# Changing a minibinder against a DUF4783 protein

The target was a DUF4783 domain-containing protein from the Bacteroidota/Chlorobiota group. Its site lay mostly on β-strands, where aromatic rings sat among serines and other polar side chains.

Target sequence: MKTSLNIFLLVVLFFGAMSQSYAQDKFEDEPQVIFNKIESGIKEFDVNRFSDYFQSETFVSFINGVSGSFSSNQLFFIVQDFINSYKPISFRITKISSGPQYSFATGFYNYSYEGIKGVAKFYISLKTENGSWRISQISIN

The starting design, a helical minibinder of 88 residues: MRLEDVTKEDFRRALREFKEYMGISDEQWKEYKENMRDRAEEWAVFGLSFFIPVDETEEERKNEEYVERMLERGTKVFKEVVEEELKE

Co-folded model of the target and the binder:
């Protein structure tokens, strides 16, 4: 069945590309794990699920006007405040690219702000730091 | 296209596409460009991954010397574009 095979092959290639940086048995807290924790933390209104991954300075730019490079302690409150006011309805990663030093995800952040629905686009970048993956940048615009 | 063929105009187009895709205002855009200058390698890799259609063979991708040289080249080209745009 041509259509079913093509769809399955595309799914396998997508996961295969993510697996390249994964190196399954050799790494913990790989990019996919970190992206999953960001997704769950946002959906659950709980920045604690991913705040340990912030770099010492992480760039952010949010639609509420907060923009710049901030310390991990500042970012905890900046991100928590953002998701509490721009309440996530859904957070959907649509594209991932992973390499040896950088990994990126883009997608859509559907939100409710003061009862009005909106859609923002996001990108998140991860960077290796002494063999560990860390959050380098977050943009929600 | 090939990694060695990526030009300033390819990166300028990628910058325009990213700005439009994200809906970044002109007010915000200067700070993005400053961040891009300061993190030029990271942003060059992002552009090459998401906005510039680069063709690589599997053999080329595994050739560490080639990849390192091309990344260094691409980063320099990208940084020049960002610096030029910051003067505008």
């Amino acid at each position: 069945m041509k259509t079913s095979l093509n769809i399955f092959l595309l799914v396998v290639l997508f996961f295969g590309a993510m697996s390249q940086s994964y190196a399954q048995d050799k790494f913990e807290d790989e990019p996919q794990v970190i992206f999953n924790k960001i997704e769950s933390g946002i959906k659950e209104f709980d920045v604690n699920r991913f705040s340990d991954y912030f770099q010492s300075e992480t760039f952010v730019s949010f639609i509420n006007g907060v923009s710049g490079s901030f310390s991990s302690n500042q970012l905890f409150f900046i991100v928590q405040d953002f998701i509490n006011s721009y309440k996530p309805i859904s957070f959907r990663i649509t594209k991932i690219s992973s390499g040896p030093q950088y990994s990126f995800a883009t997608g859509f952040y559907n939100y409710s702000y003061e009862g009005i629905k909106g859609v923002a686009k996001f990108y998140i970048s991860l960077k290796t730091e002494n063999g560990s993956w860390r959050i380098s940048q977050i943009s929600i615009n | 296209m090939r990694l060695e063929d990526v030009t300033k105009e390819d990166f300028r187009r990628a910058l325009r596409e990213f700005k439009e895709y994200m809906g970044i205002s002109d007010e915000q855009w200067k700070e993005y460009k400053e961040n891009m200058r300061d993190r030029a390698e990271e942003w060059a890799v992002f552009g090459l991954s998401f906005f510039i259609p680069v063709d690589e063979t599997e053999e080329e991708r595994k050739n560490e010397e080639y990849v390192e040289r091309m990344l260094e080249r691409g980063t320099k080209v990208f940084k020049e574009v960002v610096e030029e745009e910051l003067k505008e």

All structures and binding outcomes here were computer predictions, not measurements. Each mutant was made from, and compared with, the current lead, initially the starting design. Residues belong to the binder unless marked as the target's.

## F46R and F50P

In helix 3, F46 and F50 both rested on target F104 and T106, with F50 also reaching target K95 and S97. The mutant ranked worse. R46 hydrogen-bonded to target S97, but P50 kept only target F104. Lost aromatic coverage probably mattered, and proline may also have strained the helix.

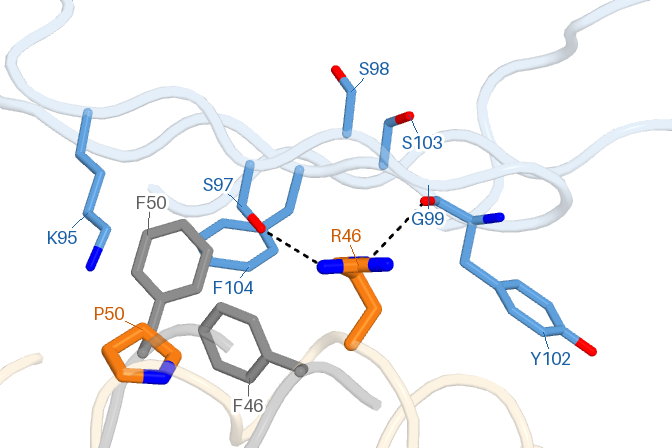
F46R and F50P near target S97, Y102 and F104, with old side chains gray, new ones orange and target residues blue. Dashes in these pictures mark polar contacts in a single prediction; the text goes by what most predictions agree on, which may be fewer bonds.

## E31R and S49A

E31 in helix 2 lay against target F59 and hydrogen-bonded to target S67, while S49 in helix 3 grazed target K95 and S97. The pair was predicted to be harmless, without displacing the current lead. Both new residues made only glancing contact, suggesting that the glutamate's hydrogen bond was dispensable.

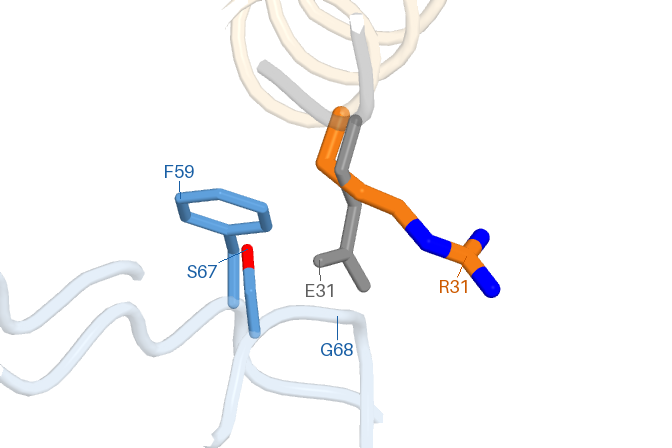
E31R beside target F59 and S67.

## R39K and F46I

Loop residue R39 leaned on target Q137, and F46 covered target F104 and T106. The result was a predicted loss. In a shifted pose, K39 bonded to target S136 and I46 met target F104 and Y123, but neither I46 nor F50 reached target T106. A branched side chain may have substituted poorly for the flat ring.

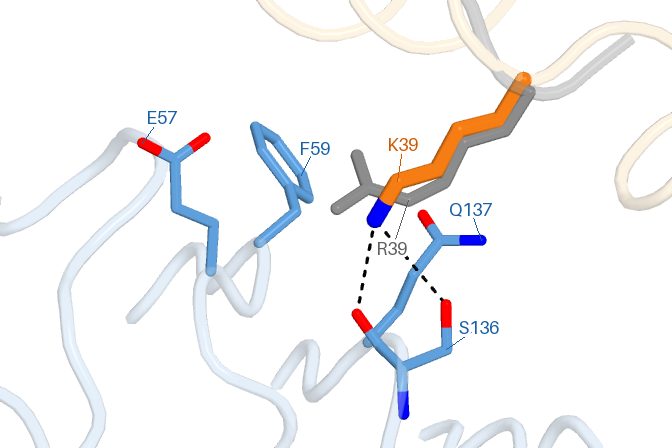
R39K near target S136 and Q137, with the old binder laid onto the new pose.

## R39N, E42D and R61L

R39 touched target Q137, E42 in helix 3 hydrogen-bonded to target S125, S136 and Q137, and R61 in helix 4 had no stable partner. This mutant ranked far worse. The binder shifted: N39 lost contact, D42 turned to target Y102 and K127, and L61 met target I7 and V11, outside the site. Aspartate was plausibly too short to maintain the glutamate's network.

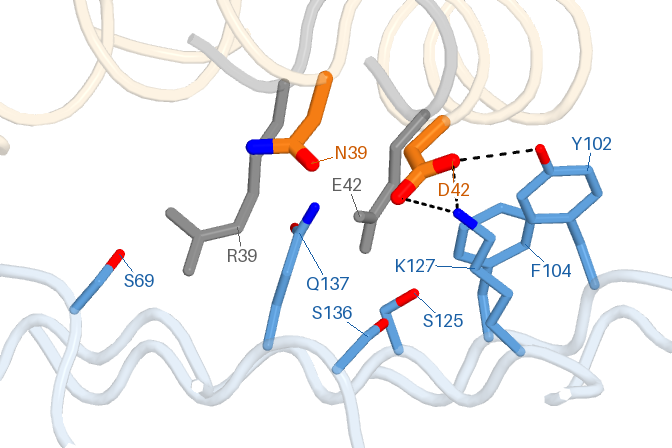
E42D and R39N near target K127, S136 and Q137.

## Y21F and E31I

Y21 in helix 1 held target K121 through packing and a backbone hydrogen bond; E31 contacted target F59 and S67. The predicted effect was positive, and the mutant became the current lead. F21 kept its hold and added target T106, I31 lay on the same partners as E31, and F50 gained a backbone bond to target K95. Less polar side chains probably suited these spots, though neither change was tested alone.

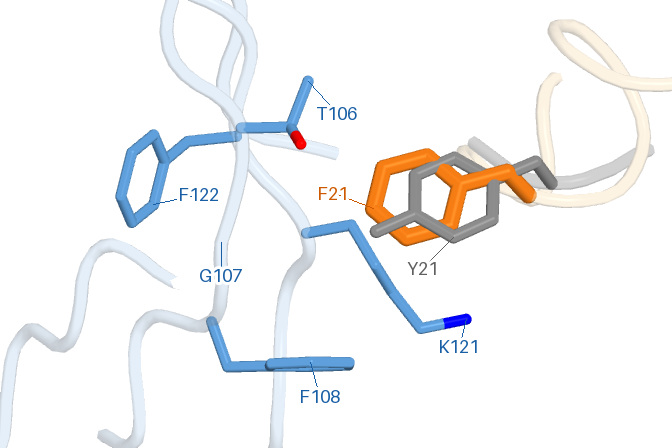
Y21F beside target T106 and K121.

## F18Y, E41K and E42K

F18 in helix 1 sat on target Y123, E41 in helix 3 bonded to target Y102, and E42 engaged target S125, S136 and Q137. The mutant was expected to be a far weaker binder. It could not be placed reliably, so its contacts were unknown. Lysine cannot accept hydrogen bonds as glutamate does, making the charge reversals plausible culprits.

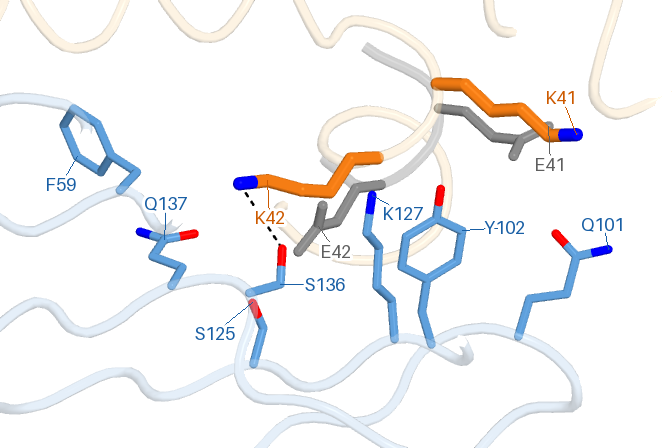
E42K and E41K with target Y102, S125, S136 and Q137.

## L15M, V45A and S49A

L15 in helix 1 made no lasting contact. In helix 3, V45 rested on target Y102 and F104, and S49 skimmed target K95, S97 and F104. Together the changes were predicted to be helpful, and all entered the current lead. Their own contacts stayed much the same, but V67 and L71 in helix 5 now reached target P100 and Y102, respectively. The smaller A45 may have let the binder settle closer, although its contribution was not isolated.

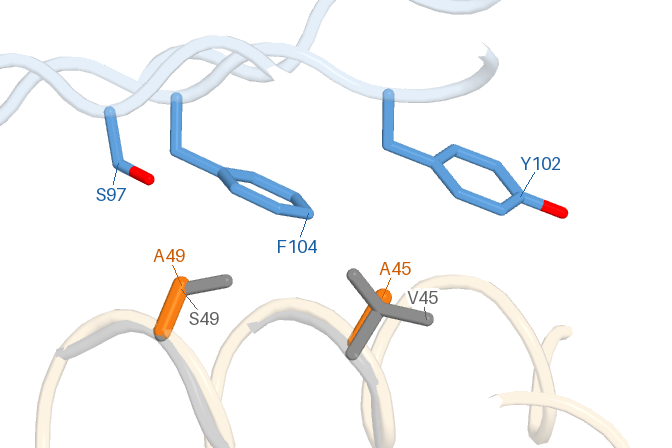
V45A and S49A facing target S97, Y102 and F104.

## I24L, V67Q and E88Q

Loop residue I24 brushed target N141, V67 lay on target P100, and terminal E88 had no regular partner. The ranking was essentially unchanged, so the current lead stayed. L24 packed against target N141 and Q67 retained target P100, while M22 lost target Y123. Small gains and losses perhaps cancelled.

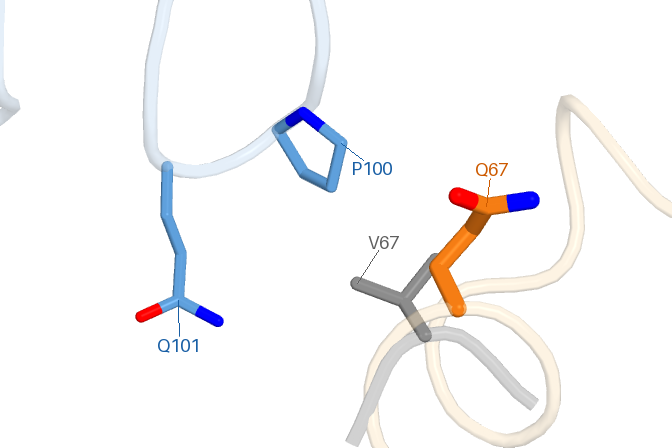
V67Q beside target P100 and Q101.

## R39M, E41Y and F46Q

R39 contacted target S69 and Q137, E41 bonded to target Y102, and F46 spanned target F104, T106 and Y123. A large predicted loss followed. M39 disengaged, Y41 made only faint contact, and Q46 bonded to target Y123 but left target F104 and T106. N35 and E42 also lost their bonds to target Q137, suggesting damage to both packing and the polar network.

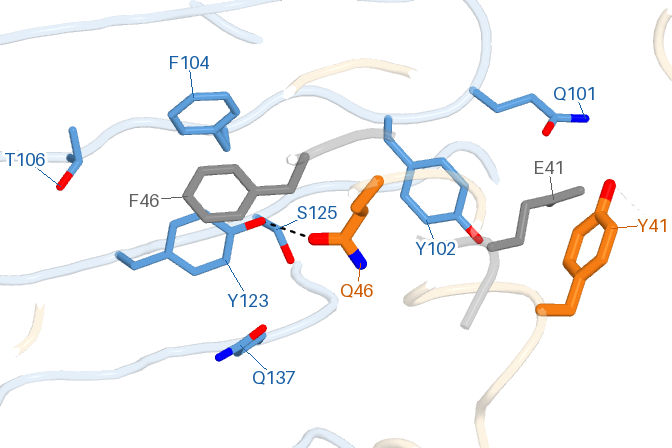
F46Q and E41Y among target Y102, F104, T106 and Y123.

## G23D and N35R

Loop residue G23 made a backbone bond to target N141, while N35 in helix 2 touched target F59 and bonded to target Q137. The pair was predicted to be harmful. D23 added a salt bridge to target K121, but R35 and R39 both lost target Q137. The long arginine may have disturbed that neighborhood more than the bridge could repay.

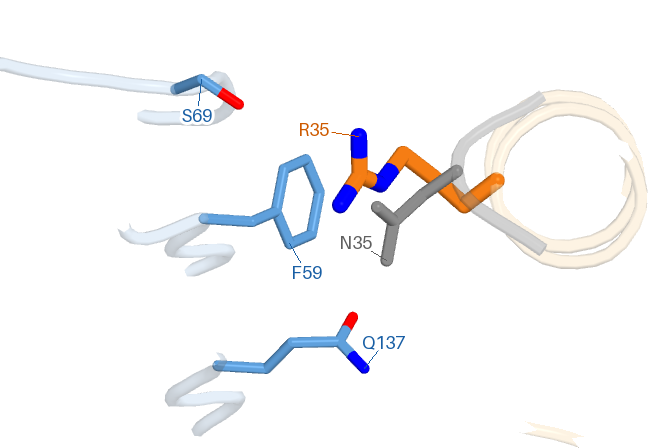
N35R near target F59, S69 and Q137.

## F21V, Y32F and F50T

F21 lay on target T106 and K121, Y32 in helix 2 hydrogen-bonded to target S61 and S139, and F50 covered target K95 to S97, F104 and T106. The predicted effect was strongly negative. The binder adopted a different pose, with V21 disengaged, F32 on target L13 and A17, and T50 bonded to target S139. Losing two rings and a hydroxyl probably removed the original pose's anchors.

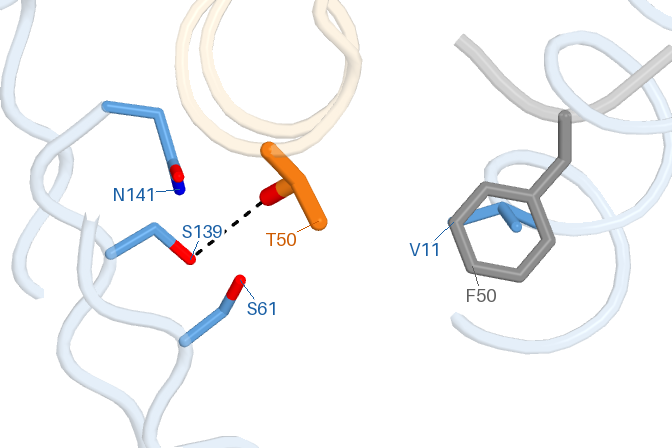
F50T near target S61, S139 and N141, with the old binder laid onto the new pose.

## G23Q, A45E and F50L

G23 bonded to target N141, A45 sat against target Y102 and F104, and F50 bridged the strands carrying target K95 and F104. This mutant ranked much worse. Q23 and E45 kept their partners, but L50 touched only target S97, and helix 5 lost its contacts. Leucine apparently covered too little surface, and the larger, charged E45 may have held helix 5 away.

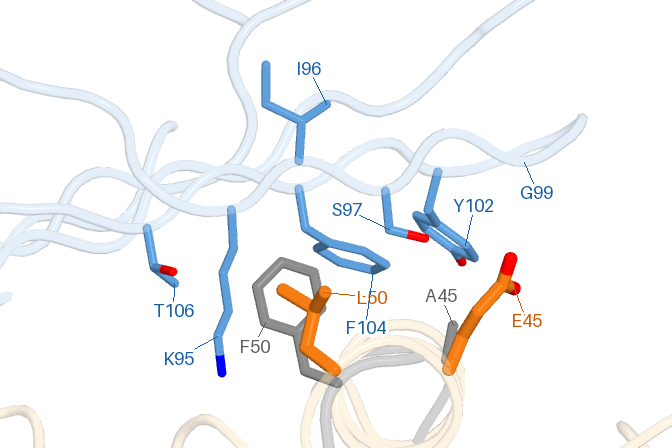
F50L and A45E near target S97, Y102 and F104.

## N35R and L71F

N35 contacted target F59 and Q137, and L71 leaned on target Y102. A weaker binder was predicted. R35 bonded to target S69 instead of target Q137, which R39 also lost, while F71 and V67 came away from the target. Both mutants carrying N35R disturbed the same spot, pointing to asparagine as the better fit, though each included another change.

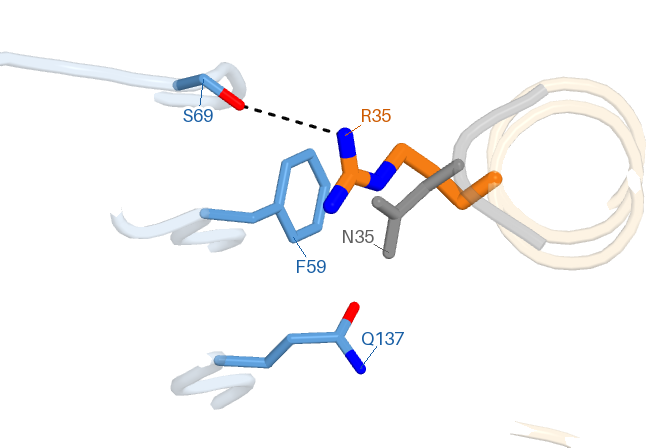
N35R with target F59, S69 and Q137.

## F18M and Y32L

F18 rested on target Y123, and Y32 bonded to target S61 and S139. These changes were predicted to be very harmful. M18 lost contact, L32 moved to target F59, and M22 slipped off target K121 and F122. Leucine could not replace tyrosine's hydrogen bonds, and helix 1 probably sat less securely without the F18 ring.

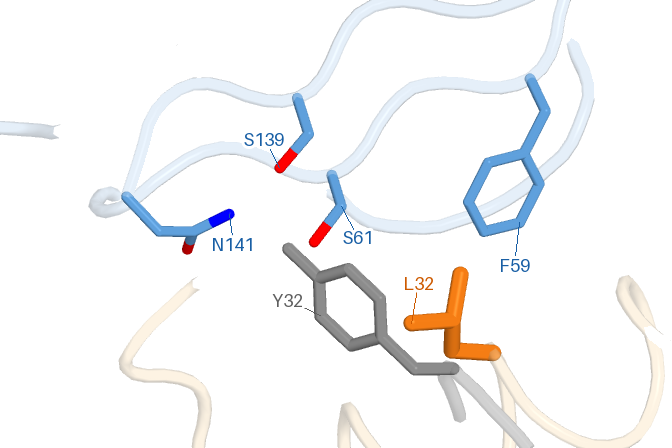
Y32L among target F59, S61 and S139.

## Q28G and F46L

Q28 in helix 2 hydrogen-bonded to target N141, and F46 lay across target F104, T106 and Y123. The predicted effect was negative. G28 had no partner, and L46 retained only target F104. Leucine seemed to lack the ring's reach, while glycine may also have loosened helix 2.

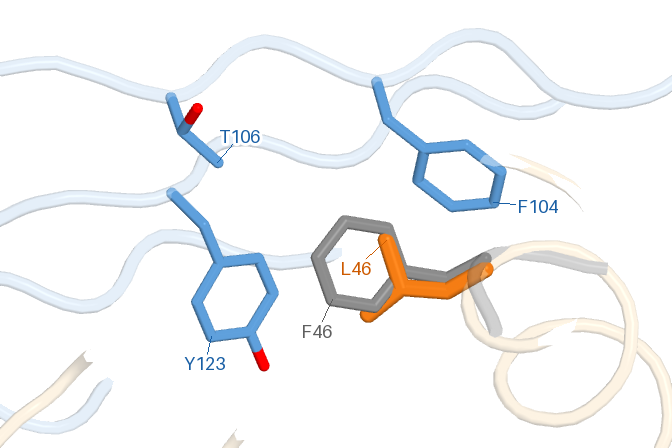
F46L facing target F104, T106 and Y123.

## R39W and A49G

R39 bonded to target S69 and lay along target Q137, while A49 lightly touched target K95, S97 and F104. The mutant ranked worse. G49 gained a backbone bond to target S97, but W39 only grazed target K127, and E42 and W43 lost their bonds to target Q137. The bulky tryptophan may have unsettled that network.

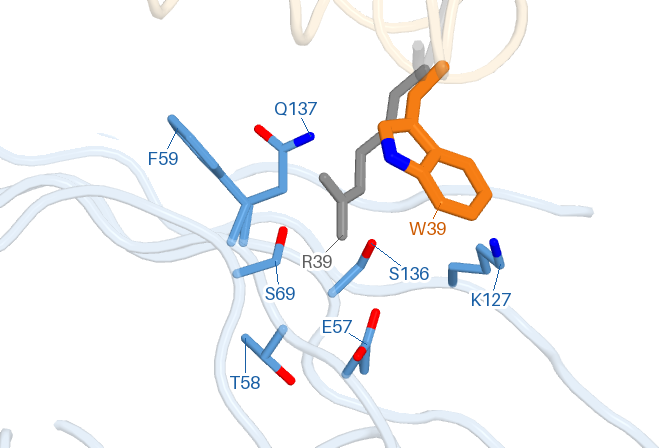
R39W near target S69, K127 and Q137.

## The overall best design

The best design carried L15M, Y21F, E31I, V45A and S49A. It ranked far better than the start, with a confidently predicted interface.

Its sequence: MRLEDVTKEDFRRAMREFKEFMGISDEQWKIYKENMRDRAEEWAAFGLAFFIPVDETEEERKNEEYVERMLERGTKVFKEVVEEELKE

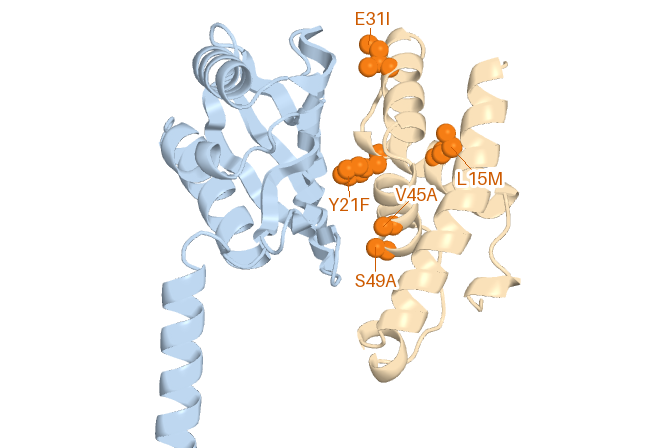
The whole final complex, with the target pale blue, the binder pale orange and side chains that differ from the start as orange spheres.

## What this target wanted from a binder

Because changes came in groups, these preferences were inferences. The predictions favored aromatic rings at F46 and F50 over target F104 and T106, and at F18 against target Y123. They also favored a polar network around target Q137, supplied by N35, R39, E42 and W43, with E41 bonding to target Y102 and Y32 to target S61 and S139. Nearby, they preferred nonpolar F21 and I31 and a small residue at position 45.

The predictions argued against replacing the anchoring rings with aliphatic or polar side chains, shortening E42 or reversing its charge, and substituting N35 or R39. A new hydrogen bond or salt bridge elsewhere did not make up for lost aromatic coverage or a disturbed network at target Q137.